Q: The target is a B12-binding domain-containing protein from Desulfovibrionales: MNHRTEVVMNQERMPSFVGLSEMAGEHAELAREYLRLLLAAKRREASDLVVQAVESGVSVKDVYLRVFQPVLYEVGDLWQRNLVSVAQEHYCTAATQFVMSLLYPYIFSGKQAGHRFVGCCVGGELHEIGMRMVTDFFEMEGWDTYYMGANMPDEDVIRTIIDQKAGLVGISVTMTFHLHLVGRLILRIRSRPECRDVKIMVGGYPFLANHQLWRGVGAHAFAADARQAIEVAGRLLDDGRKP

The starting design is a 64-residue minibinder: MEEFKKQFLAEAKEVLENPEKYFDVDSEEGKEDLKFYALFVKKMLKMFPEDEEVEEVRKLADEF

Folding the sequences together gives this model.
């Protein structure tokens, strides 16, 4: 599957996006400057801008939700419209992943939620940054987290769930062609007695396009973004009696 | 739902008519993946109202 096709589908799945130039609210100017620096290939300046904002009191959650997310959606839109190259799109994504790594020391909270989260992606690398953001949100809420990345064999995912004693697993998918892999993984998790009480949350474009789909793959819930993932997780674990 | 249905059916038809493009049909793992894909497609088709397109894709999936 080529990269351009996946970007096109992702853009078409975000109907509420209003574009960065028209974006209002807190940190809108930070997001616009971050994008400007990335498109000018000034990674060090972009990194410094964001790190300094965090050191001045901007929360990492706000950076993820109001800077990184809108900027990457804008880059995807520009790429779809042939206003930036695939090389520029990759640069922006890679630079943002780098900045997320620089922000890692700031995501630890003093909270201890007493819960463990395992996150993985099926079907390719393009959703890694999305699941990293989700995982970091759980970390900021005091969860113990284990982020597996993409392209992990089902048995390795299951082994990790068991070894980490995870109460919640997040599975992300980008392409409808890969939905069966989500279903397969869920069936395999369910087949293990050790995973009987594990809750399964799914995310990614196909589930945004059809809200009944998460039931069809056998998940316990769907989350549209990292903020919703936290809210849904709280409900799932508070209601631990529903399979 | 109508846009998702059209996309899903077109994709499923393409894959099931050309499995060697999408699966390693000569390996045991690839054969199992293809079989599971076909079963998954049939499960998902139950979400859609019956029509000629749904039936066509179901017939293709039944071959696996």
């Amino acid at each position: 599957m080529n990269h351009r096709t996946e970007v096109v589908m992702n853009q078409e799945r975000m109907p509420s996006f209003v574009g960065l130039s028209e974006m209002a609210g807190e940190h809108a100017e930070l997001a616009r400057e971050y994008l400007r620096l990335l498109l000018a290939a000034k990674r060090r300046e972009a990194s410094d801008l964001v790190v300094q904002a965090v050191e001045s009191g901007v929360s990492v959650k706000d950076v993820y939700l109001r800077v990184f997310q809108p900027v990457l959606y804008e880059v995807g839109d520009l790429w779809q419209r042939n206003l930036v190259s695939v090389a520029q799109e990759h640069y922006c994504t890679a630079a943002t992943q780098f900045v997320m790594s620089l922000l890692y020391p700031y995501i630890f909270s003093g909270k201890q939620a007493g819960h463990r989260f395992v996150g993985c992606c099926v079907g390719g690398e393009l959703h890694e940054i999305g699941m990293r953001m989700v995982t970091d949100f759980f970390e900021m809420e005091g969860w113990d987290t284990y982020y597996m990345g993409a392209n992990m064999p089902d048995e390795d995912v299951i082994r990790t769930i068991i070894d980490q004693k995870a109460g919640l697993v997040g599975i992300s998918v980008t392409m409808t062609f890969h939905l069966h892999l989500v279903g397969r993984l869920i069936l395999r998790i369910r087949s293990r007695p050790e995973c009987r009480d594990v809750k399964i949350m799914v995310g990614g474009y196909p589930f945004l396009a059809n809200h009944q789909l998460w039931r069809g793959v056998g998940a316990h819930a769907f989350a549209a973004d990292a903020r919703q993932a936290i809210e849904v997780a709280g409900r799932l674990l508070d209601d631990g009696r529903k399979p | 739902m109508e846009e998702f249905k059209k996309q899903f059916l077109a994709e499923a038809k393409e894959v099931l008519e050309n499995p060697e493009k999408y699966f390693d049909v000569d390996s045991e793992e690839g054969k199992e993946d293809l079989k599971f894909y076909a079963l998954f497609v049939k499960k998902m088709l139950k979400m859609f109202p019956e029509d000629e397109e749904v039936e066509e894709v179901r017939k293709l999936a039944d071959e696996f």

How does it sit?

A: Every structure and outcome here reflects a computed view of the interface, not a laboratory measurement. On the binder's first helix, Phe4 rests against target Thr176, Asn210 and Leu213, while Glu11 hydrogen-bonds to target Thr176 and the Phe177 backbone. On its second, Phe36, Tyr37 and Phe40 surround target His180, and Asp33 forms a salt bridge with target Arg184.

Q: Do the binder mutations M1S and E11Q sacrifice binding strength?

A: No, predicted strength is preserved. Gln11 loses the hydrogen bond to target Thr176 but keeps the one to Phe177's backbone, suggesting the charge is dispensable. The starting design stays.

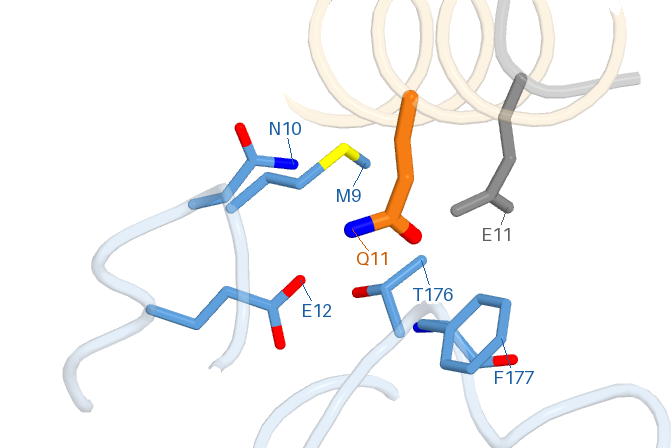
E11Q near target Thr176 and Phe177, with the old side chain gray, the new orange and target residues blue. These views use one predicted model apiece and draw its polar contacts as dashes; the text follows the consensus of the predictions, so the two can differ.

Q: Does binding survive Q7P and F40Y intact?

A: No, predicted binding weakens greatly, with no reliable placement. Proline may disrupt the first helix, and tyrosine's hydroxyl may suit target Leu179 and Val217 poorly.

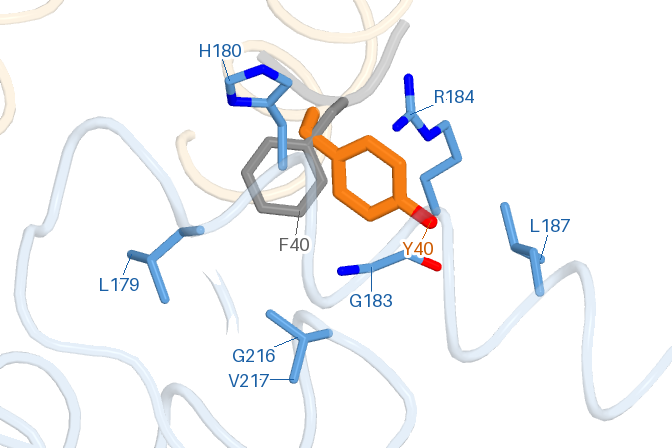
F40Y near target Leu179, His180 and Val217.

Q: We are choosing designs to keep, so should M1S with M44L bind worse?

A: No, it should bind better, and becomes the best design so far. Met44 touched target Gly216; Leu44 also reaches Leu213, plausibly improving the hydrophobic fit. Binder Ser1 and Phe4 also pick up target Ala209, so neither mutation earns sole credit.

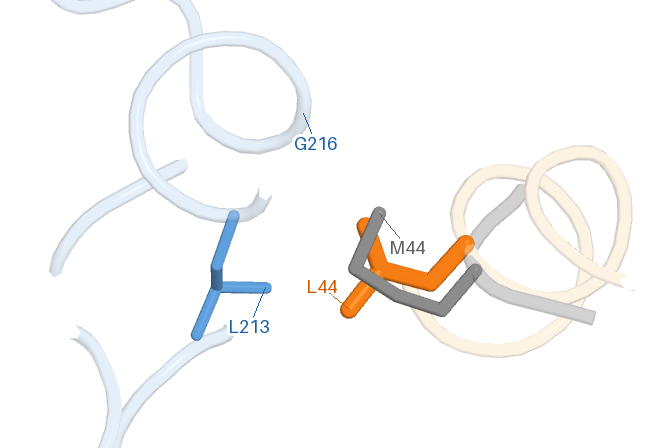
M44L near target Leu213 and Gly216.

Q: Does Q7L with E11H retain less affinity than that new best?

A: Yes, it is predicted to retain less. Leu7 meets target Glu12, but His11 touches Met9 instead of bonding to Thr176 and Phe177, probably a poor exchange.

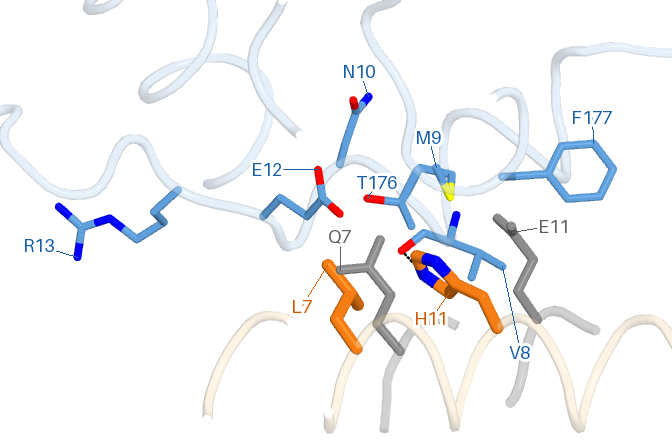
E11H and Q7L near target Met9, Glu12, Thr176 and Phe177.

Q: I need something at least as good as the best design so far. Does E11R with F36M clear that bar?

A: No, it falls far short in prediction, without a dependable pose. Long, positive arginine may break Glu11's hydrogen bonds, while methionine removes the ring lying against target His180, Arg184 and Leu187.

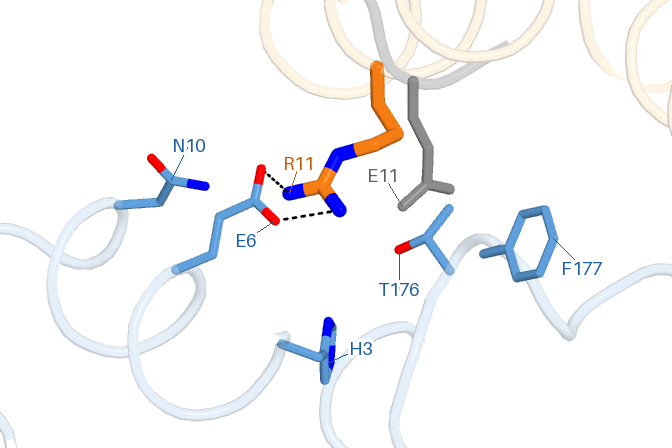
E11R near target Thr176 and Phe177.

Q: Do V15L and F40G sacrifice strength?

A: Yes, predicted strength drops sharply, and the placement is uncertain. Glycine removes a large hydrophobic side chain and may loosen the second helix; leucine could crowd target Phe177, where Val15 rested.

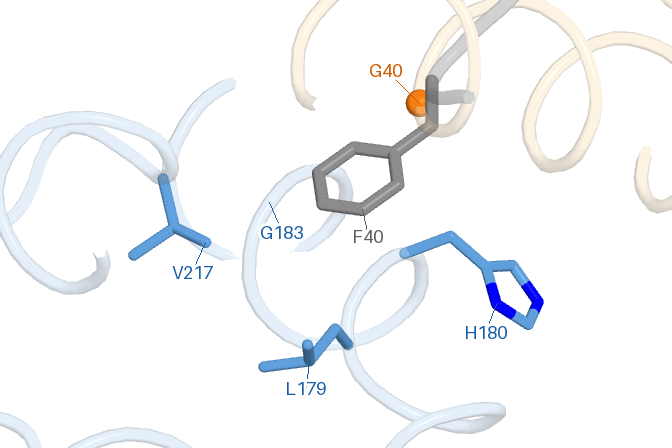
F40G near target Leu179, His180 and Val217.

Q: Does binding survive L45I and F64Y?

A: Yes, and it is predicted to improve, so both carry forward. Neither position, in the second helix or at the tail, touches the target steadily before or after. Binder Phe4 loses a contact with target Leu179; the contacts don't explain the gain.

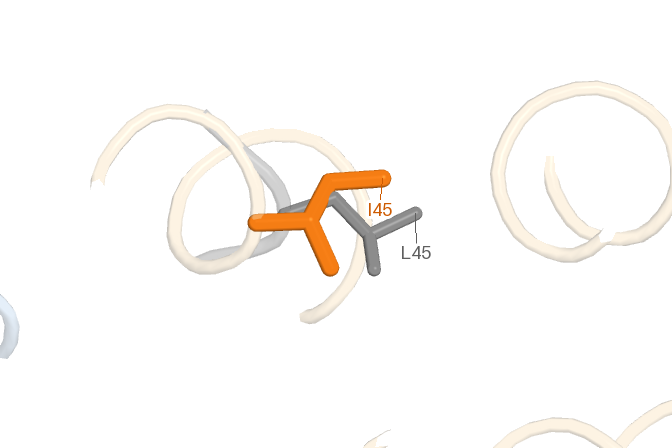
L45I, with no target residue close enough to draw.

Q: Should the next round's E11V and F36Y bind worse than this updated design?

A: Yes, the prediction is worse. Val11 still touches target Phe177, but its side chain cannot hydrogen-bond. Tyr36 gains a bond to target Arg184's backbone and loses Leu187. Either loss could matter.

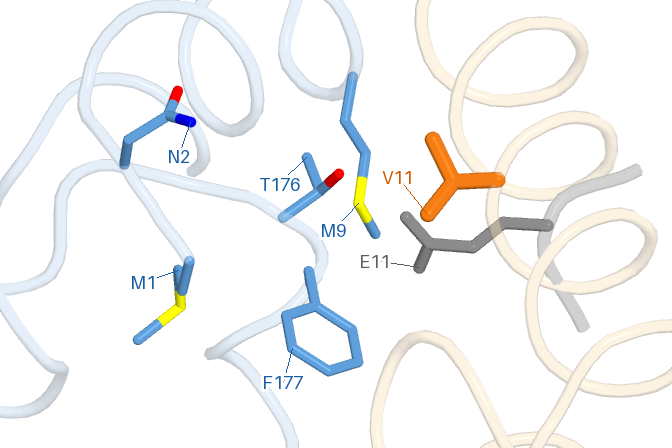
E11V near target Thr176 and Phe177.

Q: Does D33H with F36Y retain less affinity?

A: Yes, far less is expected. Tyr36 behaves as before, while His33 only grazes target Arg184, giving up the salt bridge. Binder Phe23 and Tyr37 also leave target Phe177. The charge pair probably matters, though this round doesn't isolate it.

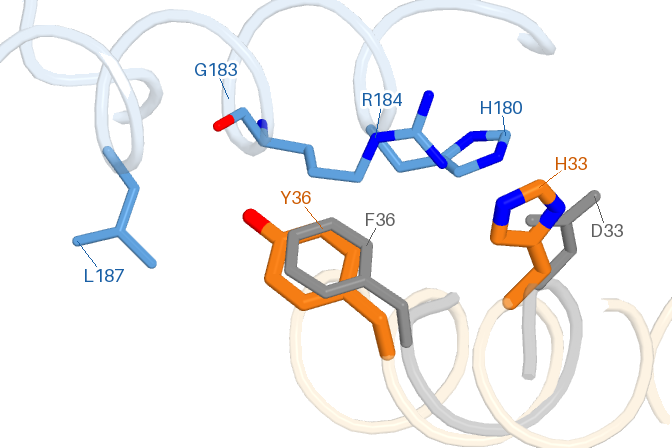
F36Y and D33H near target His180, Arg184 and Leu187.

Q: Does K6R with F8Y at least match the best design so far?

A: Yes, it surpasses it in prediction, and both mutations are kept. Position 6 stays off the interface. Unlike Phe8, Tyr8 brushes target Thr176 and Leu179, and binder Phe4 gains contact with Thr176, so the first helix may sit more snugly.

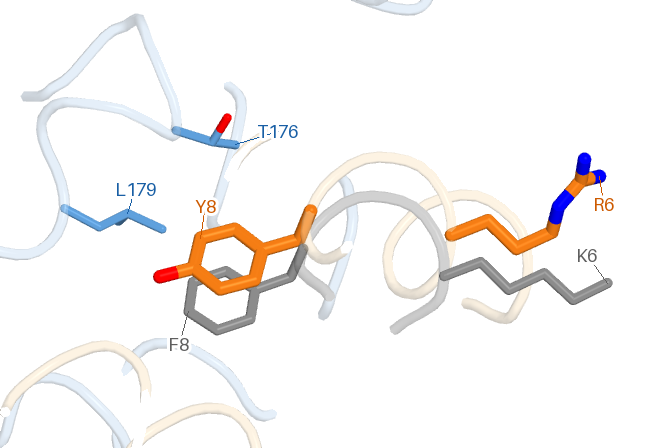
F8Y and K6R, with target Thr176 and Leu179.

Q: Do L39A and V54T sacrifice any of that strength?

A: No, modelled strength is preserved, though neither is adopted. These second- and third-helix positions make no lasting target contact in either form, which may explain the tolerance.

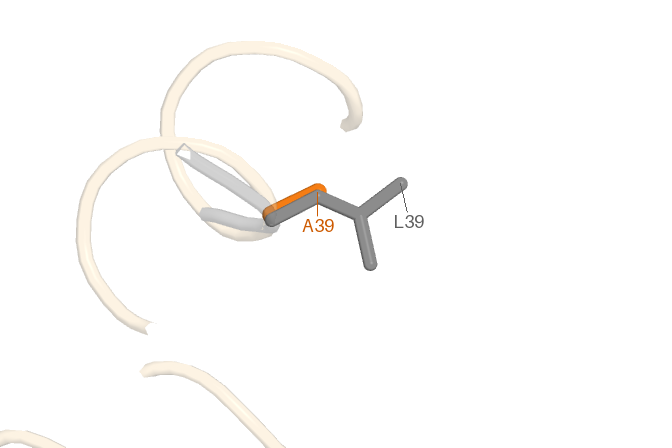
L39A, with no target residue near enough to show.

Q: Does binding survive L44N and M47L intact?

A: No, it is predicted to weaken severely, despite new contacts from binder Phe40 and Lys43. Leu47 keeps methionine's contacts with target Gln212 and Leu213. Asn44 loses target Gly216 and puts a polar amide against Leu213, a likely mismatch.

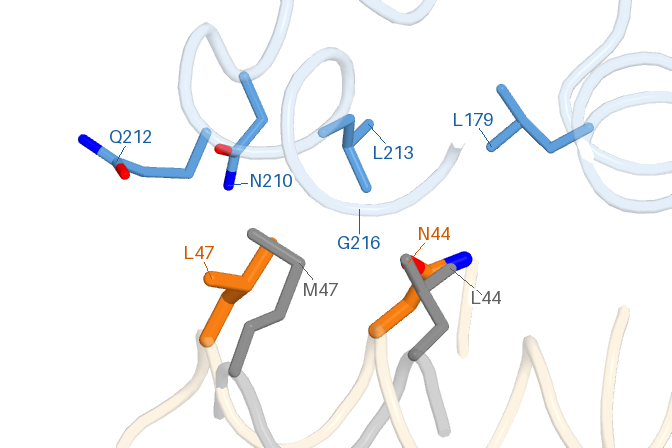
M47L and L44N near target Gln212, Leu213 and Gly216.

Q: Should we expect F4Y with F23V to bind worse?

A: Yes, far worse, with no trustworthy pose predicted. A hydroxyl may not fit where Phe4 meets target Thr176 and Leu213, and valine shortens a loop residue that reached target Phe177.

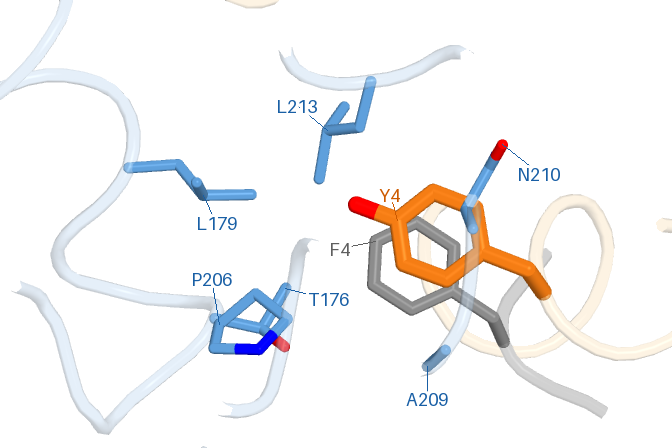
F4Y near target Thr176, Asn210 and Leu213.

Q: Does F4Y retain less affinity when paired with F36Y instead?

A: Yes, computed affinity is far below the best design so far, and the pose is again unresolved. Both contact rings gain hydroxyls, which can be costly to bury, but neither mutation appears alone.

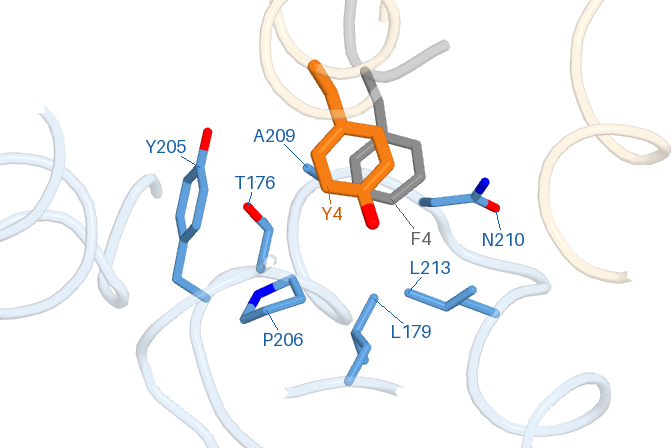
F4Y near target Thr176, Pro206 and Leu213.

Q: Does Q7K with K43E clear the bar of the best design so far?

A: Yes, it matches it in prediction, without replacing it. Gln7's glancing contacts with target Asn10 and Glu12 disappear, as does Lys43's with Gly216, suggesting they contribute little.

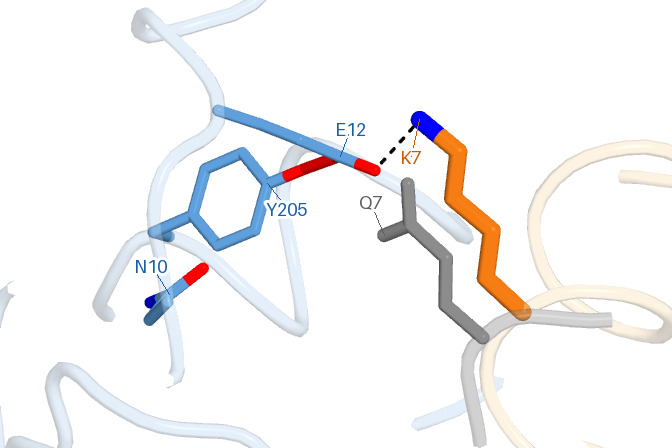
Q7K near target Asn10, Glu12 and Tyr205.

Q: Do E3I and Y8W sacrifice strength?

A: Yes, predicted strength falls. Ile3 removes a negative charge near target Glu12, which ought to help, and Trp8 skims target Thr176 and Leu179 as tyrosine did. The contacts leave this loss unexplained.

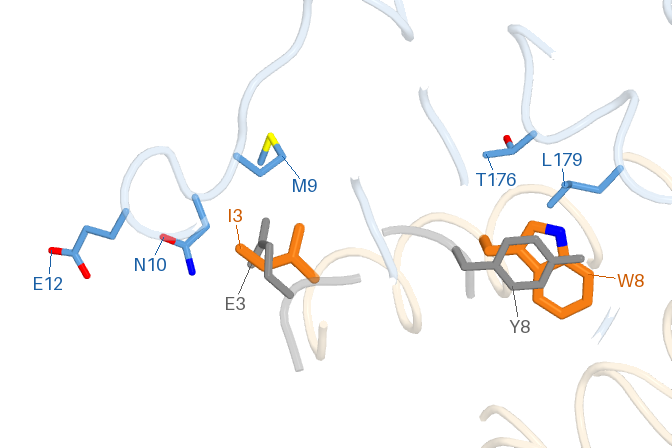
Y8W and E3I near target Glu12, Thr176 and Leu179.

Q: Which design is best overall?

A: The one carrying M1S, K6R, F8Y, M44L, L45I and F64Y, predicted to bind far better than the start, with a confidently modelled interface: SEEFKRQYLAEAKEVLENPEKYFDVDSEEGKEDLKFYALFVKKLIKMFPEDEEVEEVRKLADEY

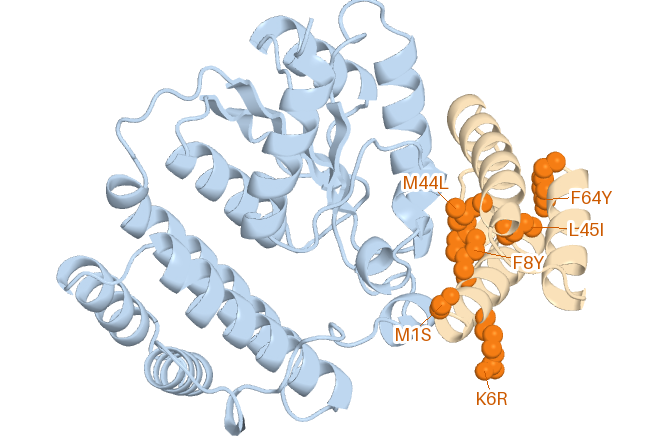
The final complex, with the target pale blue, the binder pale orange and side chains that differ from the start as orange spheres.

Q: What does this target want from a binder?

A: The predictions favor a hydrophobic face with polar anchors. On the binder, that means phenylalanine at 4, 36 and 40; Val15, Tyr22, Phe23 and Tyr37 around target Phe177; and nonpolar Leu44 and Met47 against target Leu213. The anchors are Asp33, opposite target Arg184, and glutamate or perhaps glutamine at 11, bonding to target Phe177's backbone.

Mutations came in pairs, so individual blame is tentative, but the predictions discourage losing those anchors, adding hydroxyls to those three phenylalanines, making position 44 polar, or putting proline or glycine into the contact helices.